The binder covered a patch of Peptidase M15A, from an unclassified Caudoviricetes virus, made up of one face of a helix, the short strand that follows it and a loop near the C-terminus. All structures and binding effects described here were predicted by computation, and none was measured.

Target sequence: MKAPSTKNFNIKTDPKIGCTCGDERCTKPTLTQLTLDRAQAMRNDLNQSMVINSGARCQFHPDEVHRAAGTGDHQKCETIDFKCNDEALETKIKVLAGRYGATRVAGGAYCGFVHCCFGETERTDVPTWSYK

Starting minibinder, 67 residues: MKTLEELVKGMEGEEIEKSDERLKAVEDFLIENKISVNIEYRASKGVPPKMYLKDDETKKVYVLKIR

The two are predicted to dock like this:
């Protein structure tokens, strides 16, 4: 089976599309084709390079080990953390993520990335709070 | 020149299609980055996401239901 890819997002050149935890138990998950297609649509509208800081994660990833297996946005292979150190870029990423189907968007320039989840299954809480 | 409040007027309380031109106008305004706005998206299971816009100056929060 061919690995999911788009014009600008390919795991061969962007290994952080998959899990890079280095744990021997890692299942080497990768983002779904649908998730990459949505990222590509964002990239096309933004018309500049977008750097993936983190994509799919296995349950053994250091940021996932405190969660039950199969929980967490990145373990569902439907989430991308885009590198972001600039508030203007942050706004563009957040707007474009919503345009192309993100269901949860968090983070920003203050933490160096924007977390964009494209999954339909989500947490039941709906807080009105800011990371700023 | 329109403010964010003027742009979202009449949109709150409606279910807004992703193709709605009013939504595109809000999106384009935010991308111009002329005001500081915190943007969040939250969804419940089986319910389309809500776009939360918090104006950092006025502290007003606008919520758009996006279908």

The binder's second helix lay against the target helix, with E27, L30 and I31 around target V95, and E27 and D28 forming salt bridges to target R99. Its first strand ran past target K94 and V105 toward W129. Each variant was built on the running best, initially this design. All swaps were in the binder.

## Variant 1: I31→A and S44→F

I31, in the second helix, rested on target K92 and V95, while loop residue S44 grazed target R123, T124 and V126. The modelled interface deteriorated sharply, and the binder could no longer be placed reliably. Alanine probably left too little side chain to cover V95, although the phenylalanine may have contributed.

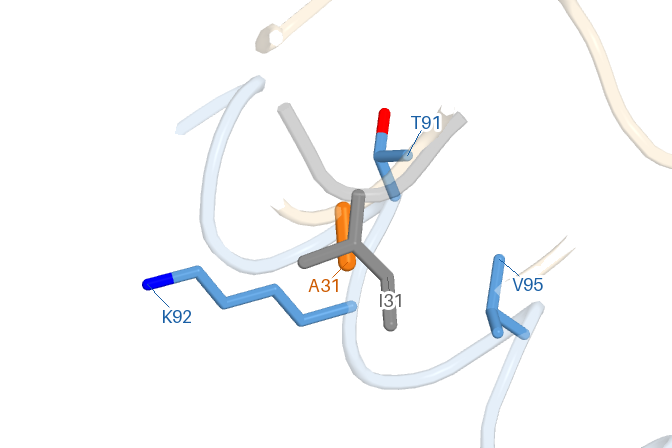
I31→A beside target T91, K92 and V95, with the old side chain gray, the new one orange and the target residues blue. Only one of the repeated predictions is pictured each time, with dashes for its possible hydrogen bonds; the discussion ignores those that don't recur across predictions.

## Variant 2: I31→V and V37→E

Here I31 lost just one carbon from the side chain facing target K92 and V95, and V37, a first-strand residue with no stable contact, became charged. Again the modelled interface deteriorated badly. No trustworthy pose emerged, so thinner packing and an ill-placed carboxylate both remained possible causes.

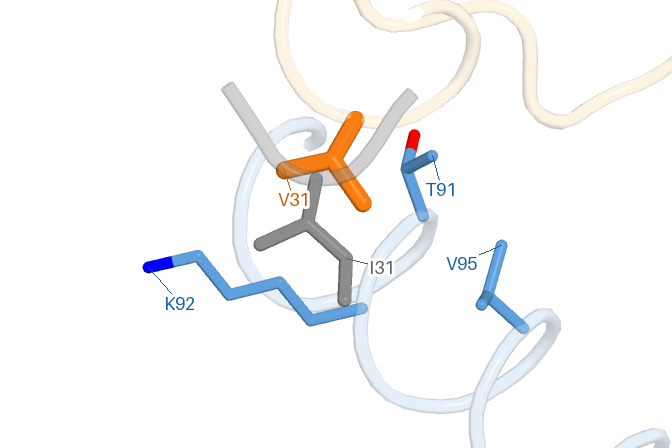
I31→V with target T91, K92 and V95.

## Variant 3: K34→P and R42→N

K34, in the loop after the second helix, had no lasting contact; R42, in the first strand, lay on target V126 and W129. The modelled interface improved greatly, making this the running best. P34 nestled against target A88, T91 and K92, with a backbone hydrogen bond to T91, and N42 met target P127. Binder E27 added packing on R99, while I31 and N33 let go of target K92 and A88, respectively. Proline plausibly stiffened the loop in a shape that fitted the target helix, though neither swap was tested alone.

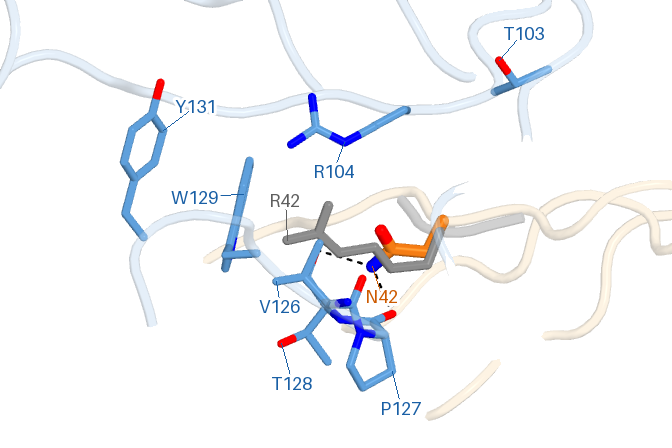
R42→N among target T103, R104, V126, P127 and W129.

## Variant 4: K18→L and N38→D

Loop residue K18 only brushed target G101, as strand residue N38 did target K94. With these swaps the modelled interface deteriorated. L18 found no steady partner and D38 just reached target K132, although binder I39 gained packing on T91. Such marginal contacts did not explain the loss.

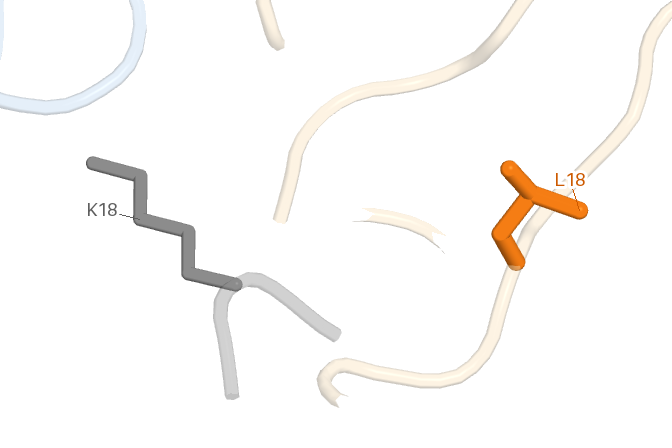
K18→L, with the old binder laid onto the new pose and no target residue near enough to draw.

## Variant 5: K18→L and M51→W

The same swap near target G101 was paired with one at M51, a second-strand residue that made no consistent contact. A large deterioration of the modelled interface followed. The binder shifted, W51 settled on target V95, and binder Y41 traded target G98 for R104; L18 stayed unengaged. The bulky indole may have displaced the tyrosine in this setting, but losing K18 could also have mattered.

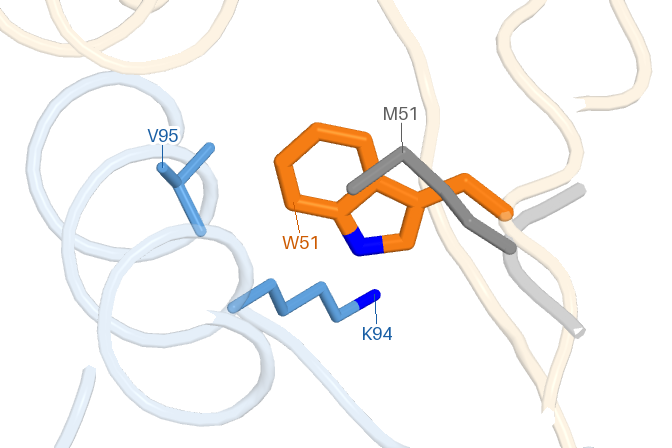
M51→W next to target K94 and V95.

## Variant 6: K18→L and I31→L

K18 sat at the fringe by target G101, and in the running best I31 touched target V95 and L96. The modelled interface deteriorated. L31 kept both contacts and added K92, while the pose shifted and binder I39 and I66 met target T91 and G98. The extra contacts evidently did not ensure a better fit. L18, still without a partner, was common to this setback and the previous two, so L31 could not be singled out.

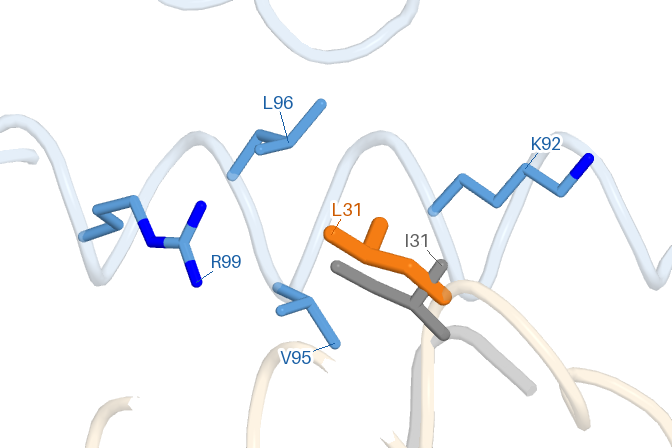
I31→L against target K92, V95, L96 and R99.

## Variant 7: L30→I and Y41→I

Helix residue L30 leaned on target V95, and strand residue Y41 on target G98 and V105. The modelled interface improved, and both swaps joined P34 and N42 in the running best. I30 stayed on V95. I41 packed against target T103 and V105 and made a main-chain hydrogen bond with the backbone of V105, while binder I39 picked up T91. A compact, β-branched residue favors an extended backbone, which probably helped the binder strand pair with the target's, though I30 may have shared the credit.

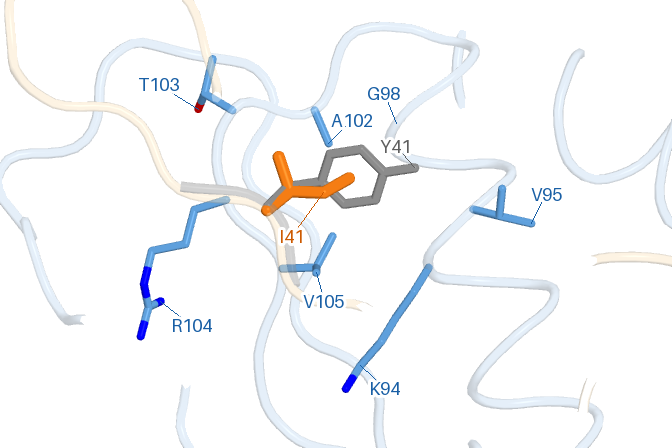
Y41→I with target G98, T103, R104 and V105.

## Variant 8: I41→Y and N42→R

Two strand positions returned to their starting residues. I41 had been paired with target V105, and N42 by now hydrogen-bonded to the backbone of target D125. The modelled interface deteriorated markedly. Y41 touched only G98, and R42 skimmed T128. Binder N38 and E40 gained contacts with target K132 and S130, but the backbone bonds from binder V37 to T91 and from A43 to T103 disappeared. The larger side chains seemed to pry the strand away.

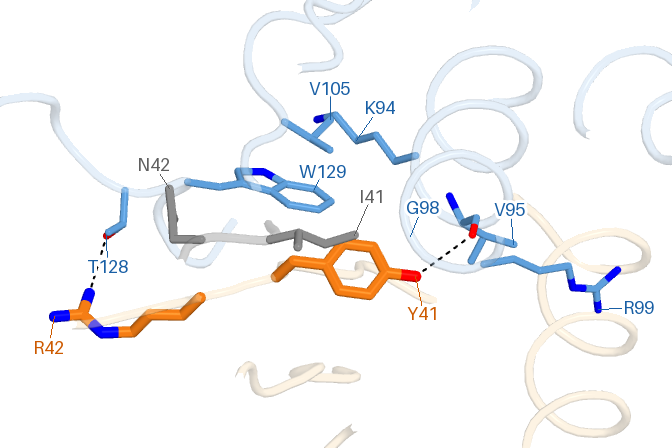
I41→Y and N42→R near target G98, V105, T128 and W129.

## Variant 9: N42→Q and K54→F

N42 held the backbone of target D125, and K54, in the second strand, lay along target W129. This pair made the modelled interface deteriorate steeply. Q42 rested on P127 without the hydrogen bond, F54 made no steady contact, and binder P49 came off target T103. Glutamine's extra methylene may have carried the amide past its partner, and the lost W129 contact may have added to the cost.

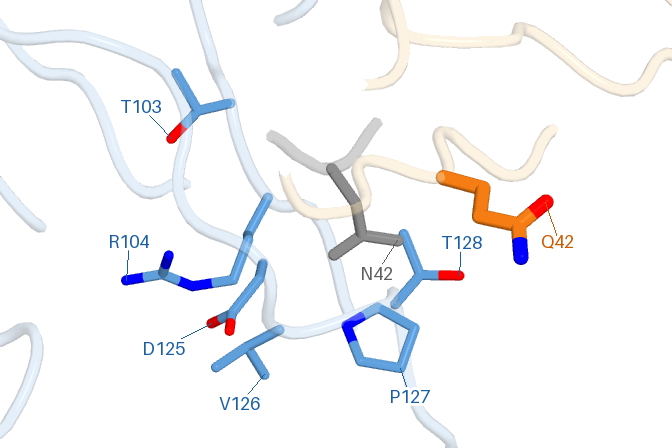
N42→Q beside target T103, D125, V126 and P127.

## Variant 10: N42→V and A43→Q

Next to N42 and its bond to target D125, loop residue A43 paired backbone to backbone with target T103. The modelled interface deteriorated severely. Q43 preserved that pairing and added packing on T103, whereas V42 merely rested against D125. Valine's side chain cannot donate a hydrogen bond, which offered the simplest explanation, although crowding by Q43 was not excluded.

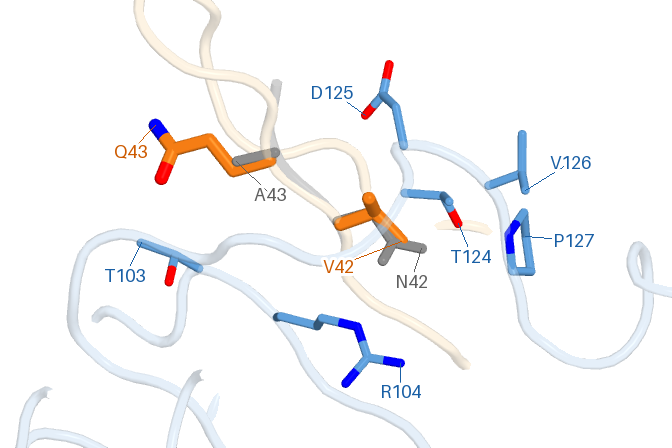
N42→V and A43→Q with target T103, R104, D125 and P127.

## Variant 11: E40→G and I41→Y

Strand residue E40 formed a salt bridge with target K94 and lay against P127 and W129; I41 sat on target T103 and V105. The deterioration of the modelled interface was large. G40 hardly reached W129, Y41 lay on G98 and W129, and the binder moved, losing the backbone hydrogen bonds at its positions 34, 37, 41 and 43. Glycine removed a charge pair and probably loosened the strand, while tyrosine again appeared to obstruct strand pairing.

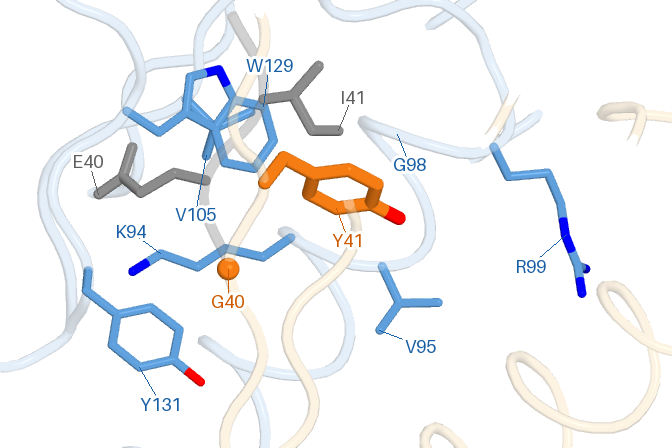
I41→Y and E40→G amid target K94, G98, V105 and W129.

## Variant 12: I31→T and I41→V

Two isoleucines were made smaller: I31, over target V95 and L96, and I41, over target T103 and V105. The modelled interface deteriorated drastically, leaving no dependable pose. Both replacements kept the β-branch, so branching alone was apparently insufficient, and nonpolar bulk probably mattered at one or both sites.

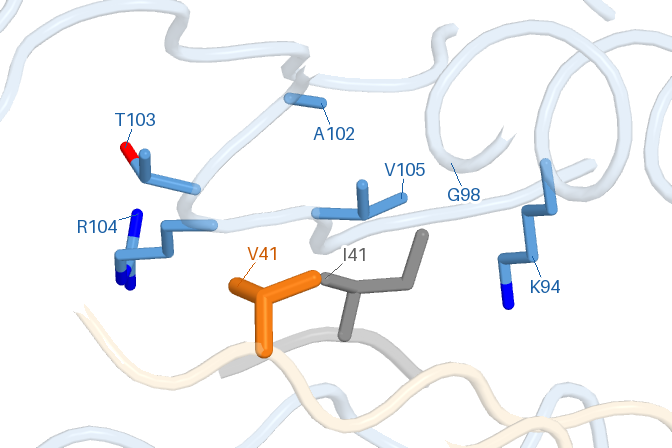
I41→V near target G98, T103 and V105.

## Variant 13: E27→Y and I30→T

Both helix residues touched target V95, and E27 also lay along target R99 and paired with its charge. Once they were replaced, the modelled interface deteriorated heavily. The binder's position became uncertain, so new contacts could not be read. Losing a salt bridge while bringing a hydroxyl up to the nonpolar V95 was a plausible cause.

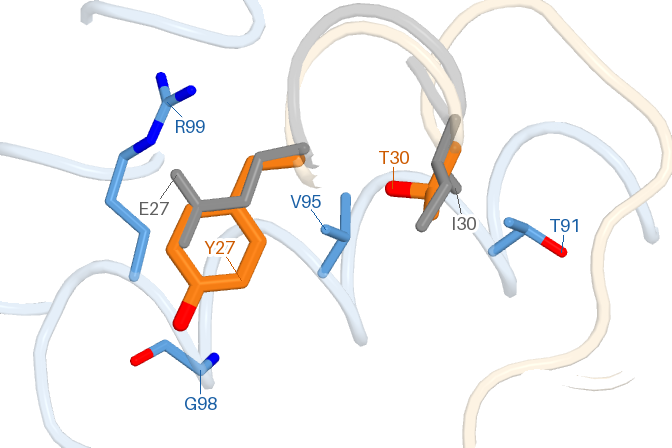
E27→Y and I30→T, laid onto the earlier design's pose, with target T91, V95, G98 and R99.

## Variant 14: I39→F and E40→D

In the first strand, I39 fitted among target T91, K94 and V95, and E40 engaged target K94, P127 and W129. The modelled interface deteriorated greatly. In a shifted pose, F39 kept only K94 and V95, and D40 touched S130 with no salt bridge. Binder I31 regained K92, but V37 and I41 lost their backbone bonds, and I41 left target T103. The ring was perhaps too large for its niche, and aspartate too short to reach K94.

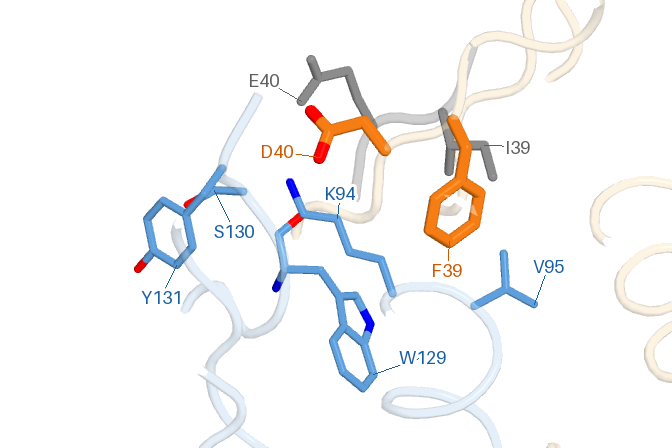
I39→F and E40→D by target K94, V95, W129 and S130, with the old binder laid onto the new pose.

## Variant 15: I30→M and S44→F

I30 sat on target V95, while S44 made only glancing contact with target T124. Here the modelled interface deteriorated substantially. M30 still touched V95, and F44 lay on T124. Binder I39 exchanged its T91 packing for a backbone bond to K94, and A43 replaced P49 against target T103. These exchanges did not clearly account for so large a loss; methionine's flexibility or a poorly buried ring might have contributed.

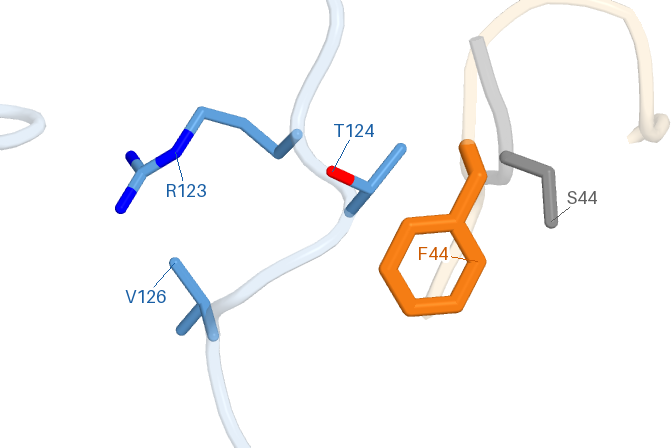
S44→F beside target R123, T124 and V126.

## Variant 16: I35→L and M51→W

Loop residue I35 scarcely reached target A88, and M51 still lacked a stable contact. The modelled interface improved, and both swaps were kept. L35 packed against target E87 and A88, and W51 covered target G98. Glycine leaves room on a helix surface for a flat ring, and Y41 had occupied that spot when tryptophan was first tried. Its removal may explain the different result, although the accompanying swap differed too.

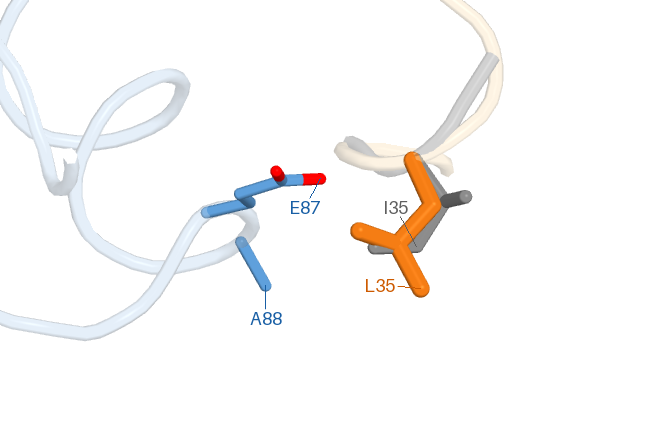
I35→L with target E87 and A88.

## The best design

Variant 16 was the best overall, carrying L30→I, K34→P, I35→L, Y41→I, R42→N and M51→W. Its interface was modelled with confidence and was greatly improved over the start.

Final sequence: MKTLEELVKGMEGEEIEKSDERLKAVEDFIIENPLSVNIEINASKGVPPKWYLKDDETKKVYVLKIR

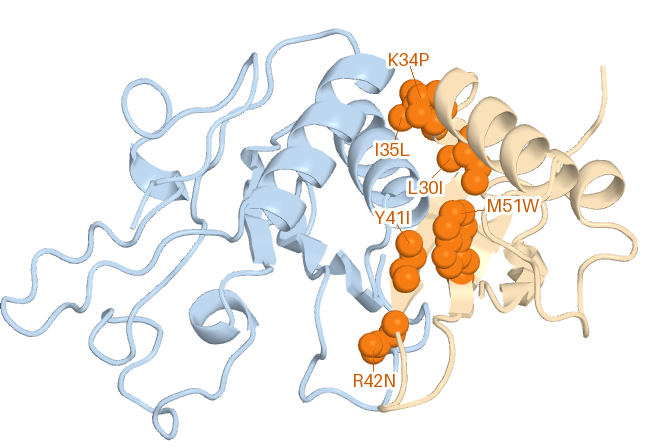
The whole final complex, with the target pale blue, the binder pale orange and side chains that differ from the start as orange spheres.

## What this target wants

Along the target helix, the predictions favored nonpolar cover for V95, supplied by binder isoleucines 30, 31 and 39, flanked by acidic residues: E27 and D28 for target R99, and E40 for target K94. They also favored proline at binder position 34 and leucine at 35 near target A88, and tryptophan at 51 when target G98 was free.

Along the binder's first strand and the adjoining loops, they favored backbone hydrogen bonds, from positions 34 and 37 to target T91, from 41 to V105 and from 43 to T103. That arrangement went with isoleucine at 41, asparagine at 42 reaching the backbone of target D125, and K54 lying on target W129.

Because swaps came in pairs, the cautions rest on inference. The predictions disfavored smaller or polar side chains at 30 and 31, aromatic rings at 39, 41 and 44, loss of glutamate at 27 or 40, replacement of asparagine at 42, and leucine at 18. Added bulk looked useful where it covered open target surface and left the backbone pairing intact.